# Design review of a nanobody against TrmB

The target was the transcriptional regulator TrmB from Candidatus Roizmanbacteria, or possibly one domain of it, and the binder was a 114-residue nanobody.

Target sequence: MKKILKKIGLTDNEAKLYIVALRNGPVTITTLAKNAGIKRTTTYSCVSNLKEKGLLSEGKIQKEKIYKAVDPDVLIDIVKTNQEKWHECQKELETIVPQLKAVINNKANISKIEIYEGLKIYGI

Starting nanobody: QVQLVESGGGLVQVGGSLRLSCVVSGSVDDILYMGWYRQAPGKRREMVADIFSSGNIRYAGSVKGRFTISRDNAKKTSYLQMNNVKPEDTGVYYCRLIAFDQYWGQGTQVTVSS

Backbone model:
Amino acid sequence: MKKILKKIGLTDNEAKLYIVALRNGPVTITTLAKNAGIKRTTTYSCVSNLKEKGLLSEGKIQKEKIYKAVDPDVLIDIVKTNQEKWHECQKELETIVPQLKAVINNKANISKIEIYEGLKIYGI
Amino acid sequence: QVQLVESGGGLVQVGGSLRLSCVVSGSVDDILYMGWYRQAPGKRREMVADIFSSGNIRYAGSVKGRFTISRDNAKKTSYLQMNNVKPEDTGVYYCRLIAFDQYWGQGTQVTVSS
């Protein structure tokens, strides 16, 4: 379980905390930190990151924050999004590679390399 | 009691447009996420678009540039604007809400025909 969570981009601590939240249901920061064997200060930052990734949700009981693991099916969505981002990165890099190759040319024989501009960027 | 009610589905021709709506009824605290998923026959339900409370938006690659997700917090409503639809966009579209608990709508059918 932890190995695959790390492959998709969770840190070791984030993976531990997500698994603890899955096993225990709604929990406080104190319970998360204790059960994962992680310092409280580190647990706060990991919880923030997990929320931003859509893996923990936050609630309150009598003004105390509690956290619940989001259904693991959202991990598939994270992987698909990353695959698409890497595919787009590959396409962009292919248009930039000639410029990068020009940077490694350390002799004064370079003036014939054209730099292509005009990447098509669309907004949503 | 929280319920999600989708509307706006139906039959649409290839290249056409359709707007889906998801209204949240009931009281819900600390919405983290609102999203749209779809399921074609014989396939897994897949994320199409979502929007986080931070304003961060994600799109599936297959719909990027054609679909737009938005929300109206005052009306507790999420919208999916579907433009330039394709046959592969056919399926049942589900609204998803993630707060402390998670909720799904019942789904609305979208059928793209030539």
């Amino acid at each position: 379980m932890k190995k695959i969570l790390k492959k998709i981009g969770l840190t070791d601590n984030e993976a531990k905390l997500y698994i603890v939240a899955l096993r225990n249901g709604p929990v406080t920061i104190t319970t998360l930190a204790k059960n994962a064997g992680i310092k409280r200060t580190t647990t706060y930052s990991c919880v923030s990151n997990l929320k931003e990734k859509g893996l923990l949700s936050e609630g309150k009981i009598q003004k105390e924050k509690i956290y619940k693991a989001v259904d693991p099916d959202v991990l598939i969505d994270i992987v698909k999004t990353n695959q698409e981002k890497w595919h787009e990165c590959q396409k962009e890099l292919e248009t930039i590679v000639p410029q990068l190759k020009a940077v490694i040319n350390n002799k004064a024989n370079i003036s014939k390399i054209e730099i292509y501009e005009g990447l098509k960027i669309y907004g949503i | 009691q929280v319920q999600l009610v989708e509307s706006g589905g139906g039959l649409v021709q290839v290249g056409g447009s359709l707007r889906l709506s998801c209204v949240v009824s009931g009281s819900v605290d600390d919405i983290l996420y609102m999203g749209w998923y779809r399921q074609a026959p014989g396939k897994r339900r897949e994320m199409v678009a979502d929007i986080f409370s931070s304003g961060n938006i994600r799109y599936a690659g297959s719909v990027k540039g054609r679909f737009t997700i938005s929300r109206d917090n005052a009306k507790k409503t999420s919208y999916l604007q579907m433009n330039n639809v394709k046959p592969e966009d056919t399926g049942v579209y589900y609204c998803r809400l993630i707060a402390f608990d998670q909720y799904w709508g019942q789904g609305t059918q979208v059928t793209v025909s030539s």

Residues are numbered sequentially along each chain, not by an antibody scheme. Every structure and effect described here came from computational prediction, not measurement.

The site on the target spanned a helix end and loop (K51 to G54), strands carrying L56 to G59 and I66 to A69, the loop residues P26, V70 and D71, and a helical stretch bearing the acidic D73, D77, E84 and E88. Each mutant was built on the best design so far, called the reference, and compared with it. All mutations were in the nanobody.

Mutant 1. L32F enlarged a CDR1 leucine that grazed target K51, G54, L56 and S57. The prediction flagged a possible affinity loss. F32 packed against target S57, and binder D30 no longer sat near the like-charged target E58. Both changes looked helpful, so the contacts did not explain the result.

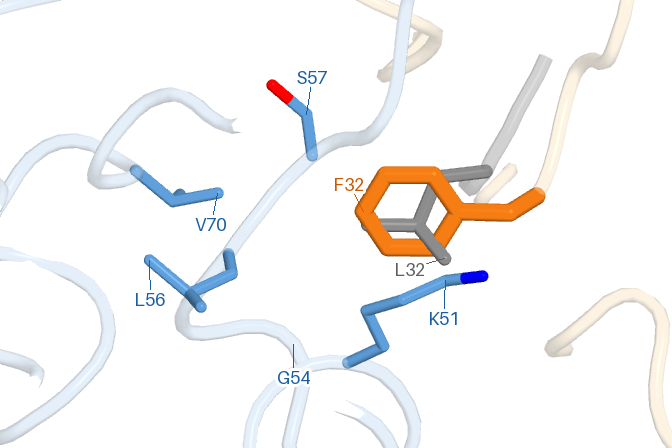
L32F near target K51, G54, L56 and S57, with the old side chain gray, the new one orange and target residues blue. Dashes in these pictures mark polar contacts in a single prediction; the description keeps to bonds found in a majority of the models.

Mutant 2. R96F put an aromatic ring in place of the CDR3 arginine that formed a salt bridge with target D73. Against the target, this variant was predicted to perform far worse than the reference. No reliable binding pose emerged, probably because phenylalanine offered the aspartate neither charge nor hydrogen bonds.

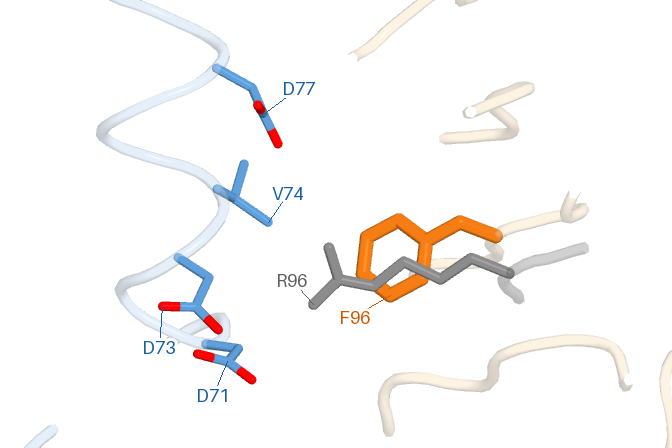
R96F beside target D71, D73, V74 and D77.

Mutant 3. F52Y added a hydroxyl to the CDR2 ring that rested on target K53 and G54. Compared with the reference, it was predicted to reduce affinity. Y52 kept the G54 contact but lost K53, suggesting that the polar tip was hard to accommodate without shifting the ring.

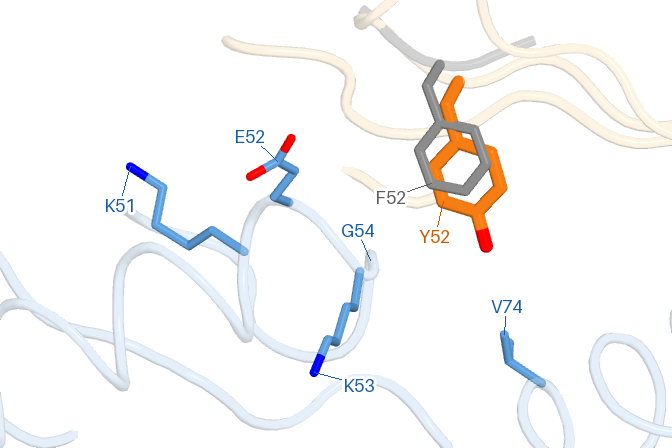
F52Y with target K51 to G54 and V74.

Mutant 4. L32V/F52L shortened the leucine that brushed target K51, G54, L56 and S57 and removed the ring lying on target K53 and G54. The pair was flagged for a large predicted affinity loss. The nanobody could not be placed with confidence. Two smaller side chains may have left this patch poorly covered, though neither was tested alone.

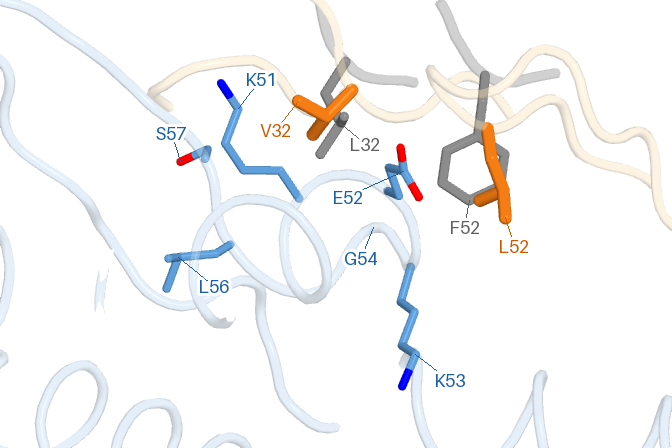
L32V/F52L near target K51 to G54, L56 and S57.

Mutant 5. R96L exchanged the arginine paired with target D73 for an aliphatic residue. In the prediction, the variant performed far worse than the reference. Its pose was uncertain. As with phenylalanine, a hydrophobic side chain appeared to be a poor partner for this acidic surface.

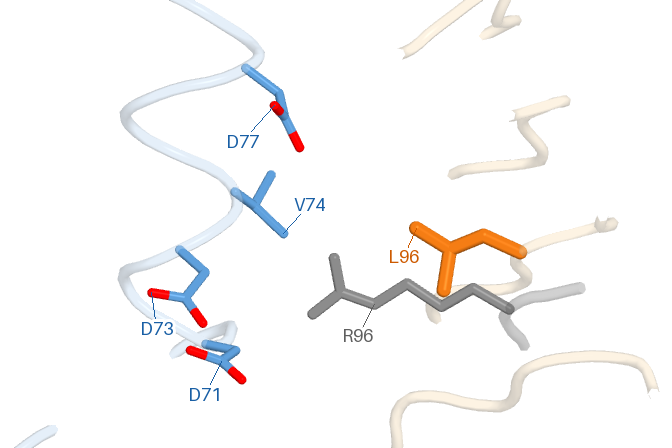
R96L facing target D71, D73, V74 and D77.

Mutant 6. L32F/R96Y placed aromatic rings at the light CDR1 contact around target G54 and at the salt bridge to target D73. Relative to the reference, it was expected to reduce affinity sharply. No dependable complex was modelled. L32F alone had cost less, which pointed to the loss of the arginine as the added burden.

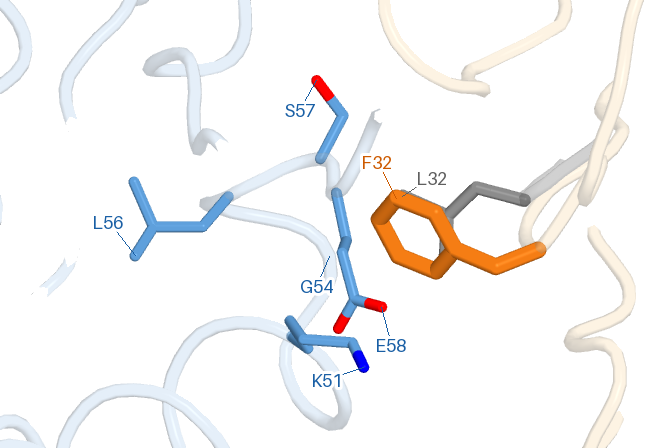
The L32F mutation of this pair, with target K51, G54, L56, S57 and E58.

Mutant 7. A99S/F100G altered two CDR3 residues that made backbone hydrogen bonds to target S57; the F100 ring also lay against target P26, E58, G59, I66 and K68. The prediction flagged a possible large affinity loss. The binding mode was unresolved. Glycine removed the ring and probably loosened the backbone facing the target strand, although A99S may also have contributed.

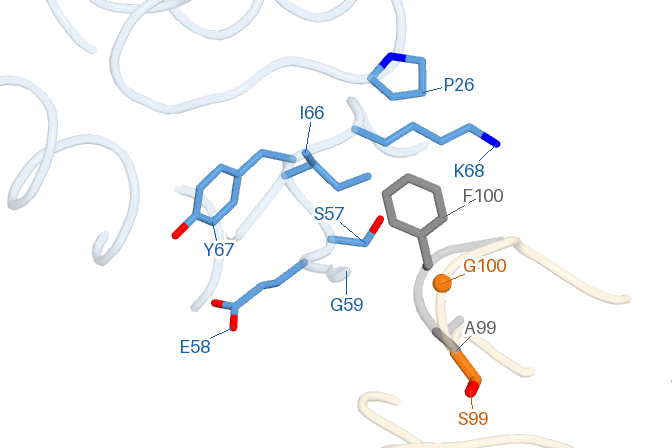
A99S/F100G laid onto the reference pose, with target P26, S57 to G59 and I66 to K68.

Mutant 8. R58H/Y59I changed two CDR2 residues in marginal contact, R58 with target D77, I78 and T81, and Y59 with target E84. Against the target, the modelled variant fared worse than the reference. H58 packed against T81 and I59 still only skimmed E84, while binder Y37 lost its packing on target D77. That loss, or the removal of a positive charge near the acidic helix, may have outweighed the new contact.

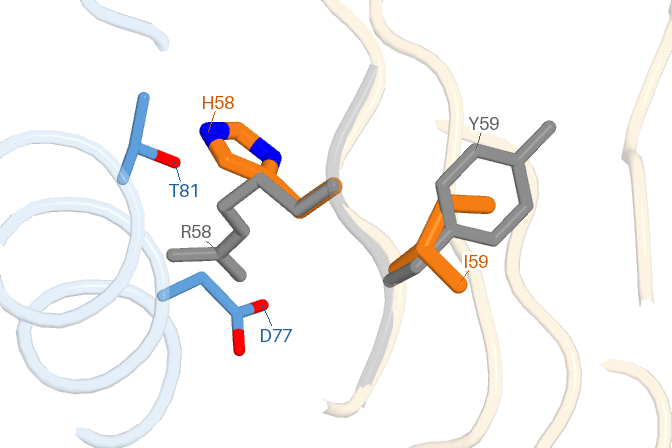
R58H/Y59I near target D77 and T81, with the old binder laid onto the new pose.

Mutant 9. R96P/F100L replaced both the arginine bridging to target D73 and the ring spread across the target strands. Compared with the reference, it was predicted to weaken binding greatly. No trustworthy pose was found. Proline removed the charge and constrained the backbone, while leucine offered less packing surface; either could have been responsible.

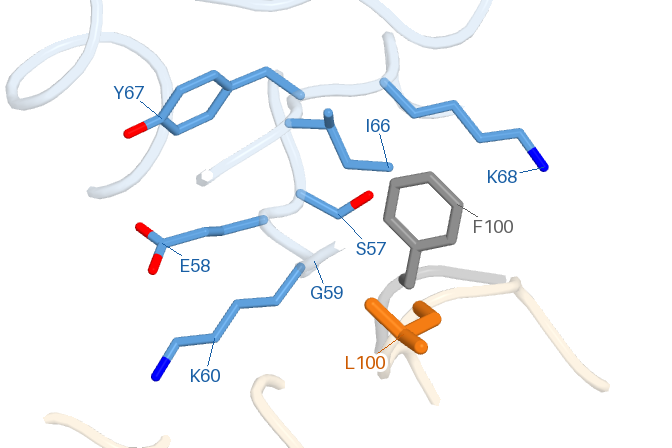
F100L, with the variant laid onto the reference pose, near target S57 to K60 and I66 to K68.

Mutant 10. Q102M swapped a CDR3 glutamine that lightly touched target D71 for a nonpolar residue of similar size. The computation flagged a possible affinity loss. The complex could no longer be modelled confidently. So faint a starting contact explained little, though an amide able to hydrogen bond may have suited this loop better.

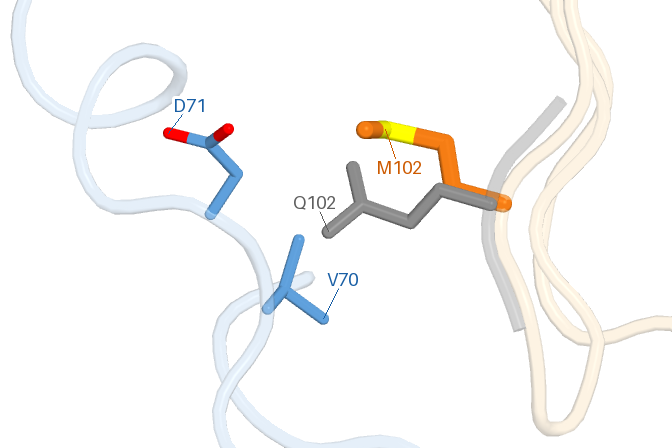
Q102M next to target V70 and D71.

Mutant 11. R96H/F100Y shortened the partner of target D73 and added a hydroxyl to the ring on target P26 and the strands. The variant was predicted to perform far worse than the reference. Its placement was unreliable. Histidine, short and mostly neutral, probably could not sustain the salt bridge, and the effect of F100Y itself remained unknown.

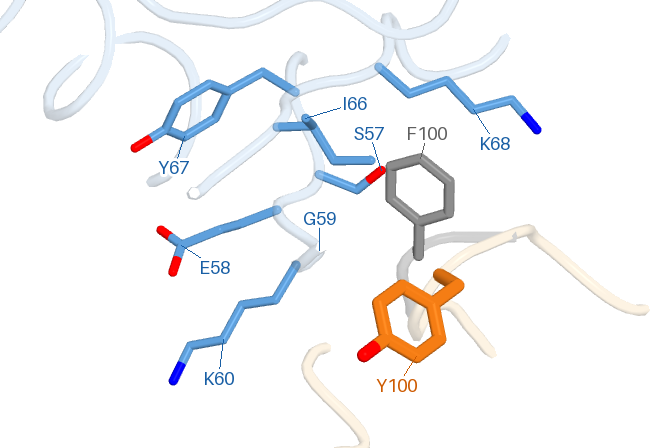
F100Y, with the variant overlaid on the reference pose, beside target S57 to K60 and I66 to K68.

Mutant 12. I98P put proline at the CDR3 position that packed against target V70. Compared with the reference, it was predicted to reduce affinity severely. No convincing pose remained. Besides giving up isoleucine's hydrophobic reach, proline may have distorted the backbone that presented binder A99 and F100 to target S57.

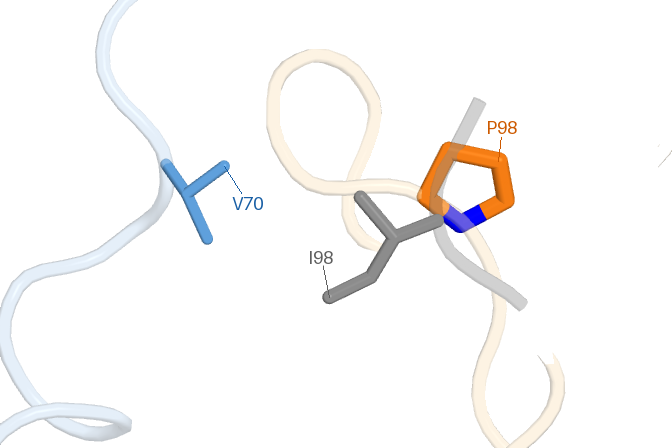
I98P laid onto the reference pose, with target V70.

Mutant 13. R96K changed the residue bridging to target D73 while keeping its positive charge. It was flagged for a predicted affinity loss, milder than those of the earlier replacements here. The pose was still uncertain. Charge seemed to help, but lysine apparently could not match the reach and paired hydrogen bonds that arginine can offer a carboxylate.

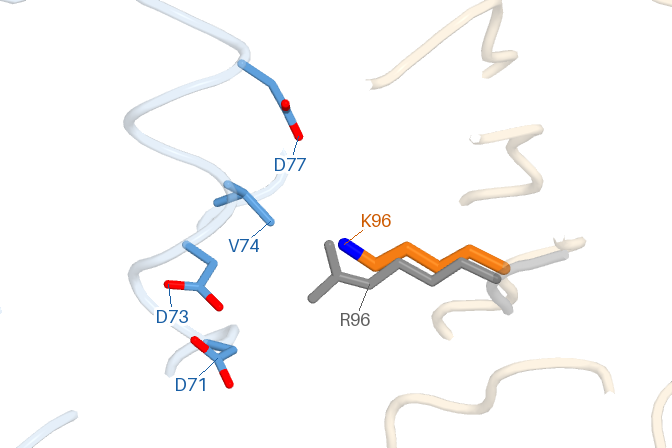
R96K near target D71, D73, V74 and D77.

Mutant 14. Y59R/D101E made the CDR2 residue grazing target E84 basic and lengthened the CDR3 acid paired with target K68. Against the target, the variant was predicted to perform better than the reference, and it became the new reference. E101 kept the salt bridge and R59 still hardly met E84, but binder Y33 and K64 gained packing against target G54 and E88, respectively. The longer acid may have let the nanobody settle differently, or the arginine may have complemented the acidic helix; the two were not separated.

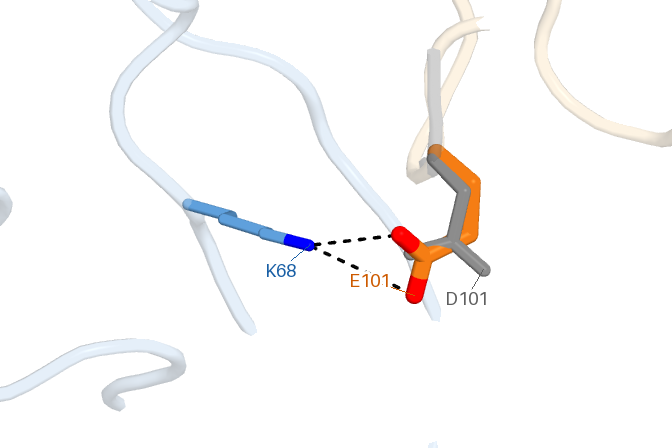
The D101E mutation of this pair, with target K68.

Mutant 15. R96N, made on the Y59R/D101E background, replaced the arginine paired with target D73 with a small amide. The prediction flagged a possible large affinity loss. The nanobody had no well-defined pose. Polarity without length or charge was apparently insufficient.

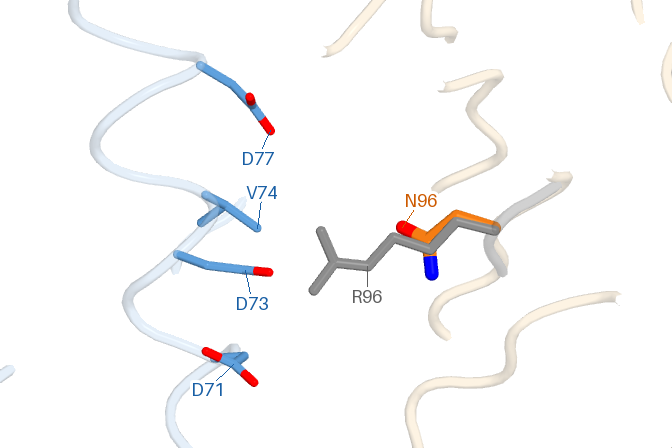
R96N laid onto the reference pose, with target D71, D73, V74 and D77.

Mutant 16. Y33F removed the hydroxyl from a CDR1 tyrosine that packed against target G54 and hydrogen bonded to its backbone. The modelled variant performed better than the reference, and the mutation was carried forward. F33 kept the packing without the hydrogen bond. Elsewhere, binder Q102 gained a hydrogen bond to the target D71 backbone, binder R58 lost packing on target T81, and binder D50 came near the like-charged target D77. These mixed changes gave no clear explanation, though the hydroxyl's bond may not have repaid the cost of shedding water.

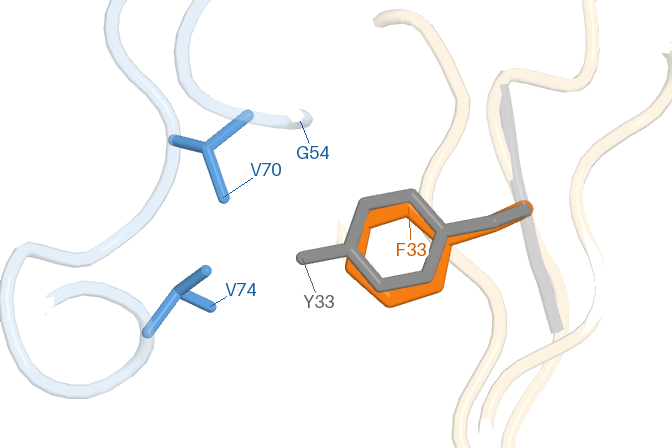
Y33F with target G54, V70 and V74.

Mutant 17. L32A/F52E trimmed a leucine that now packed against target K51 and G54 and put an acid in place of the ring on target K53 and G54. Compared with the reference, it was predicted to reduce affinity greatly. No credible pose resulted. Despite its lysines, this patch seemed to favor nonpolar cover over a countercharge, though the loss could not be assigned to either mutation.

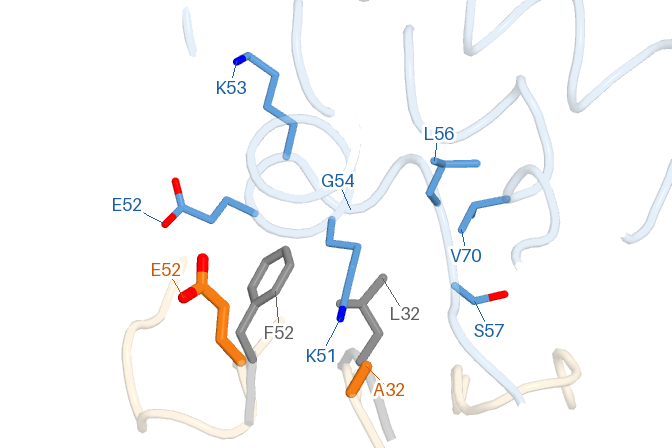
L32A/F52E laid onto the reference pose, near target K51 to G54, L56 and S57.

Mutant 18. F100S put a small polar residue where the ring had contacted target P26, E58, G59, I66 and K68. It was flagged for a large predicted affinity loss. The binding pose was again uncertain. As a single mutation, it suggested that the side chain's packing mattered, since serine could in principle still make the backbone hydrogen bond to target S57.

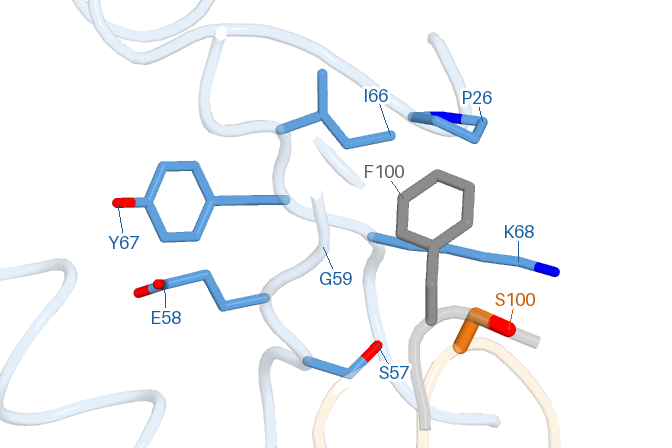
F100S among target P26, S57 to G59 and I66 to K68.

The best design overall was mutant 16, carrying Y33F/Y59R/D101E. It was predicted to be far better than the start, with moderate confidence in its modelled interface.

Final nanobody: QVQLVESGGGLVQVGGSLRLSCVVSGSVDDILFMGWYRQAPGKRREMVADIFSSGNIRRAGSVKGRFTISRDNAKKTSYLQMNNVKPEDTGVYYCRLIAFEQYWGQGTQVTVSS

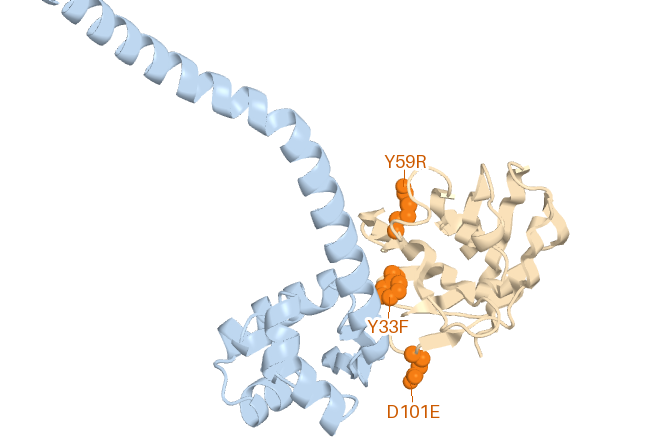
The final complex, with the target pale blue, the binder pale orange and the Y33F/Y59R/D101E side chains as orange spheres.

The predictions favored an interface anchored by CDR3: arginine at 96 for target D73, hydrophobic I98 on target V70, backbone hydrogen bonds from 99 and 100 to target S57, and phenylalanine at 100 across the strands. An acid at 101 paired with target K68, with glutamate favored in combination with R59. Glutamine was preferred to methionine at 102, where it finally hydrogen bonded to the backbone of target A69 and D71. Around target G54, the predictions favored nonpolar cover from binder L32, F33 and F52. Along the acidic helix, binder Y37 and M47 met target D77 and binder K64 formed a salt bridge with target E88, although these framework positions were never varied.

The changes to avoid, by the same predictions, were replacing R96 (even with lysine), shrinking F100, putting proline at 98, enlarging L32 to phenylalanine, shrinking 32 and 52 together, having a ring hydroxyl at 33 or 52, and combining R58H with Y59I.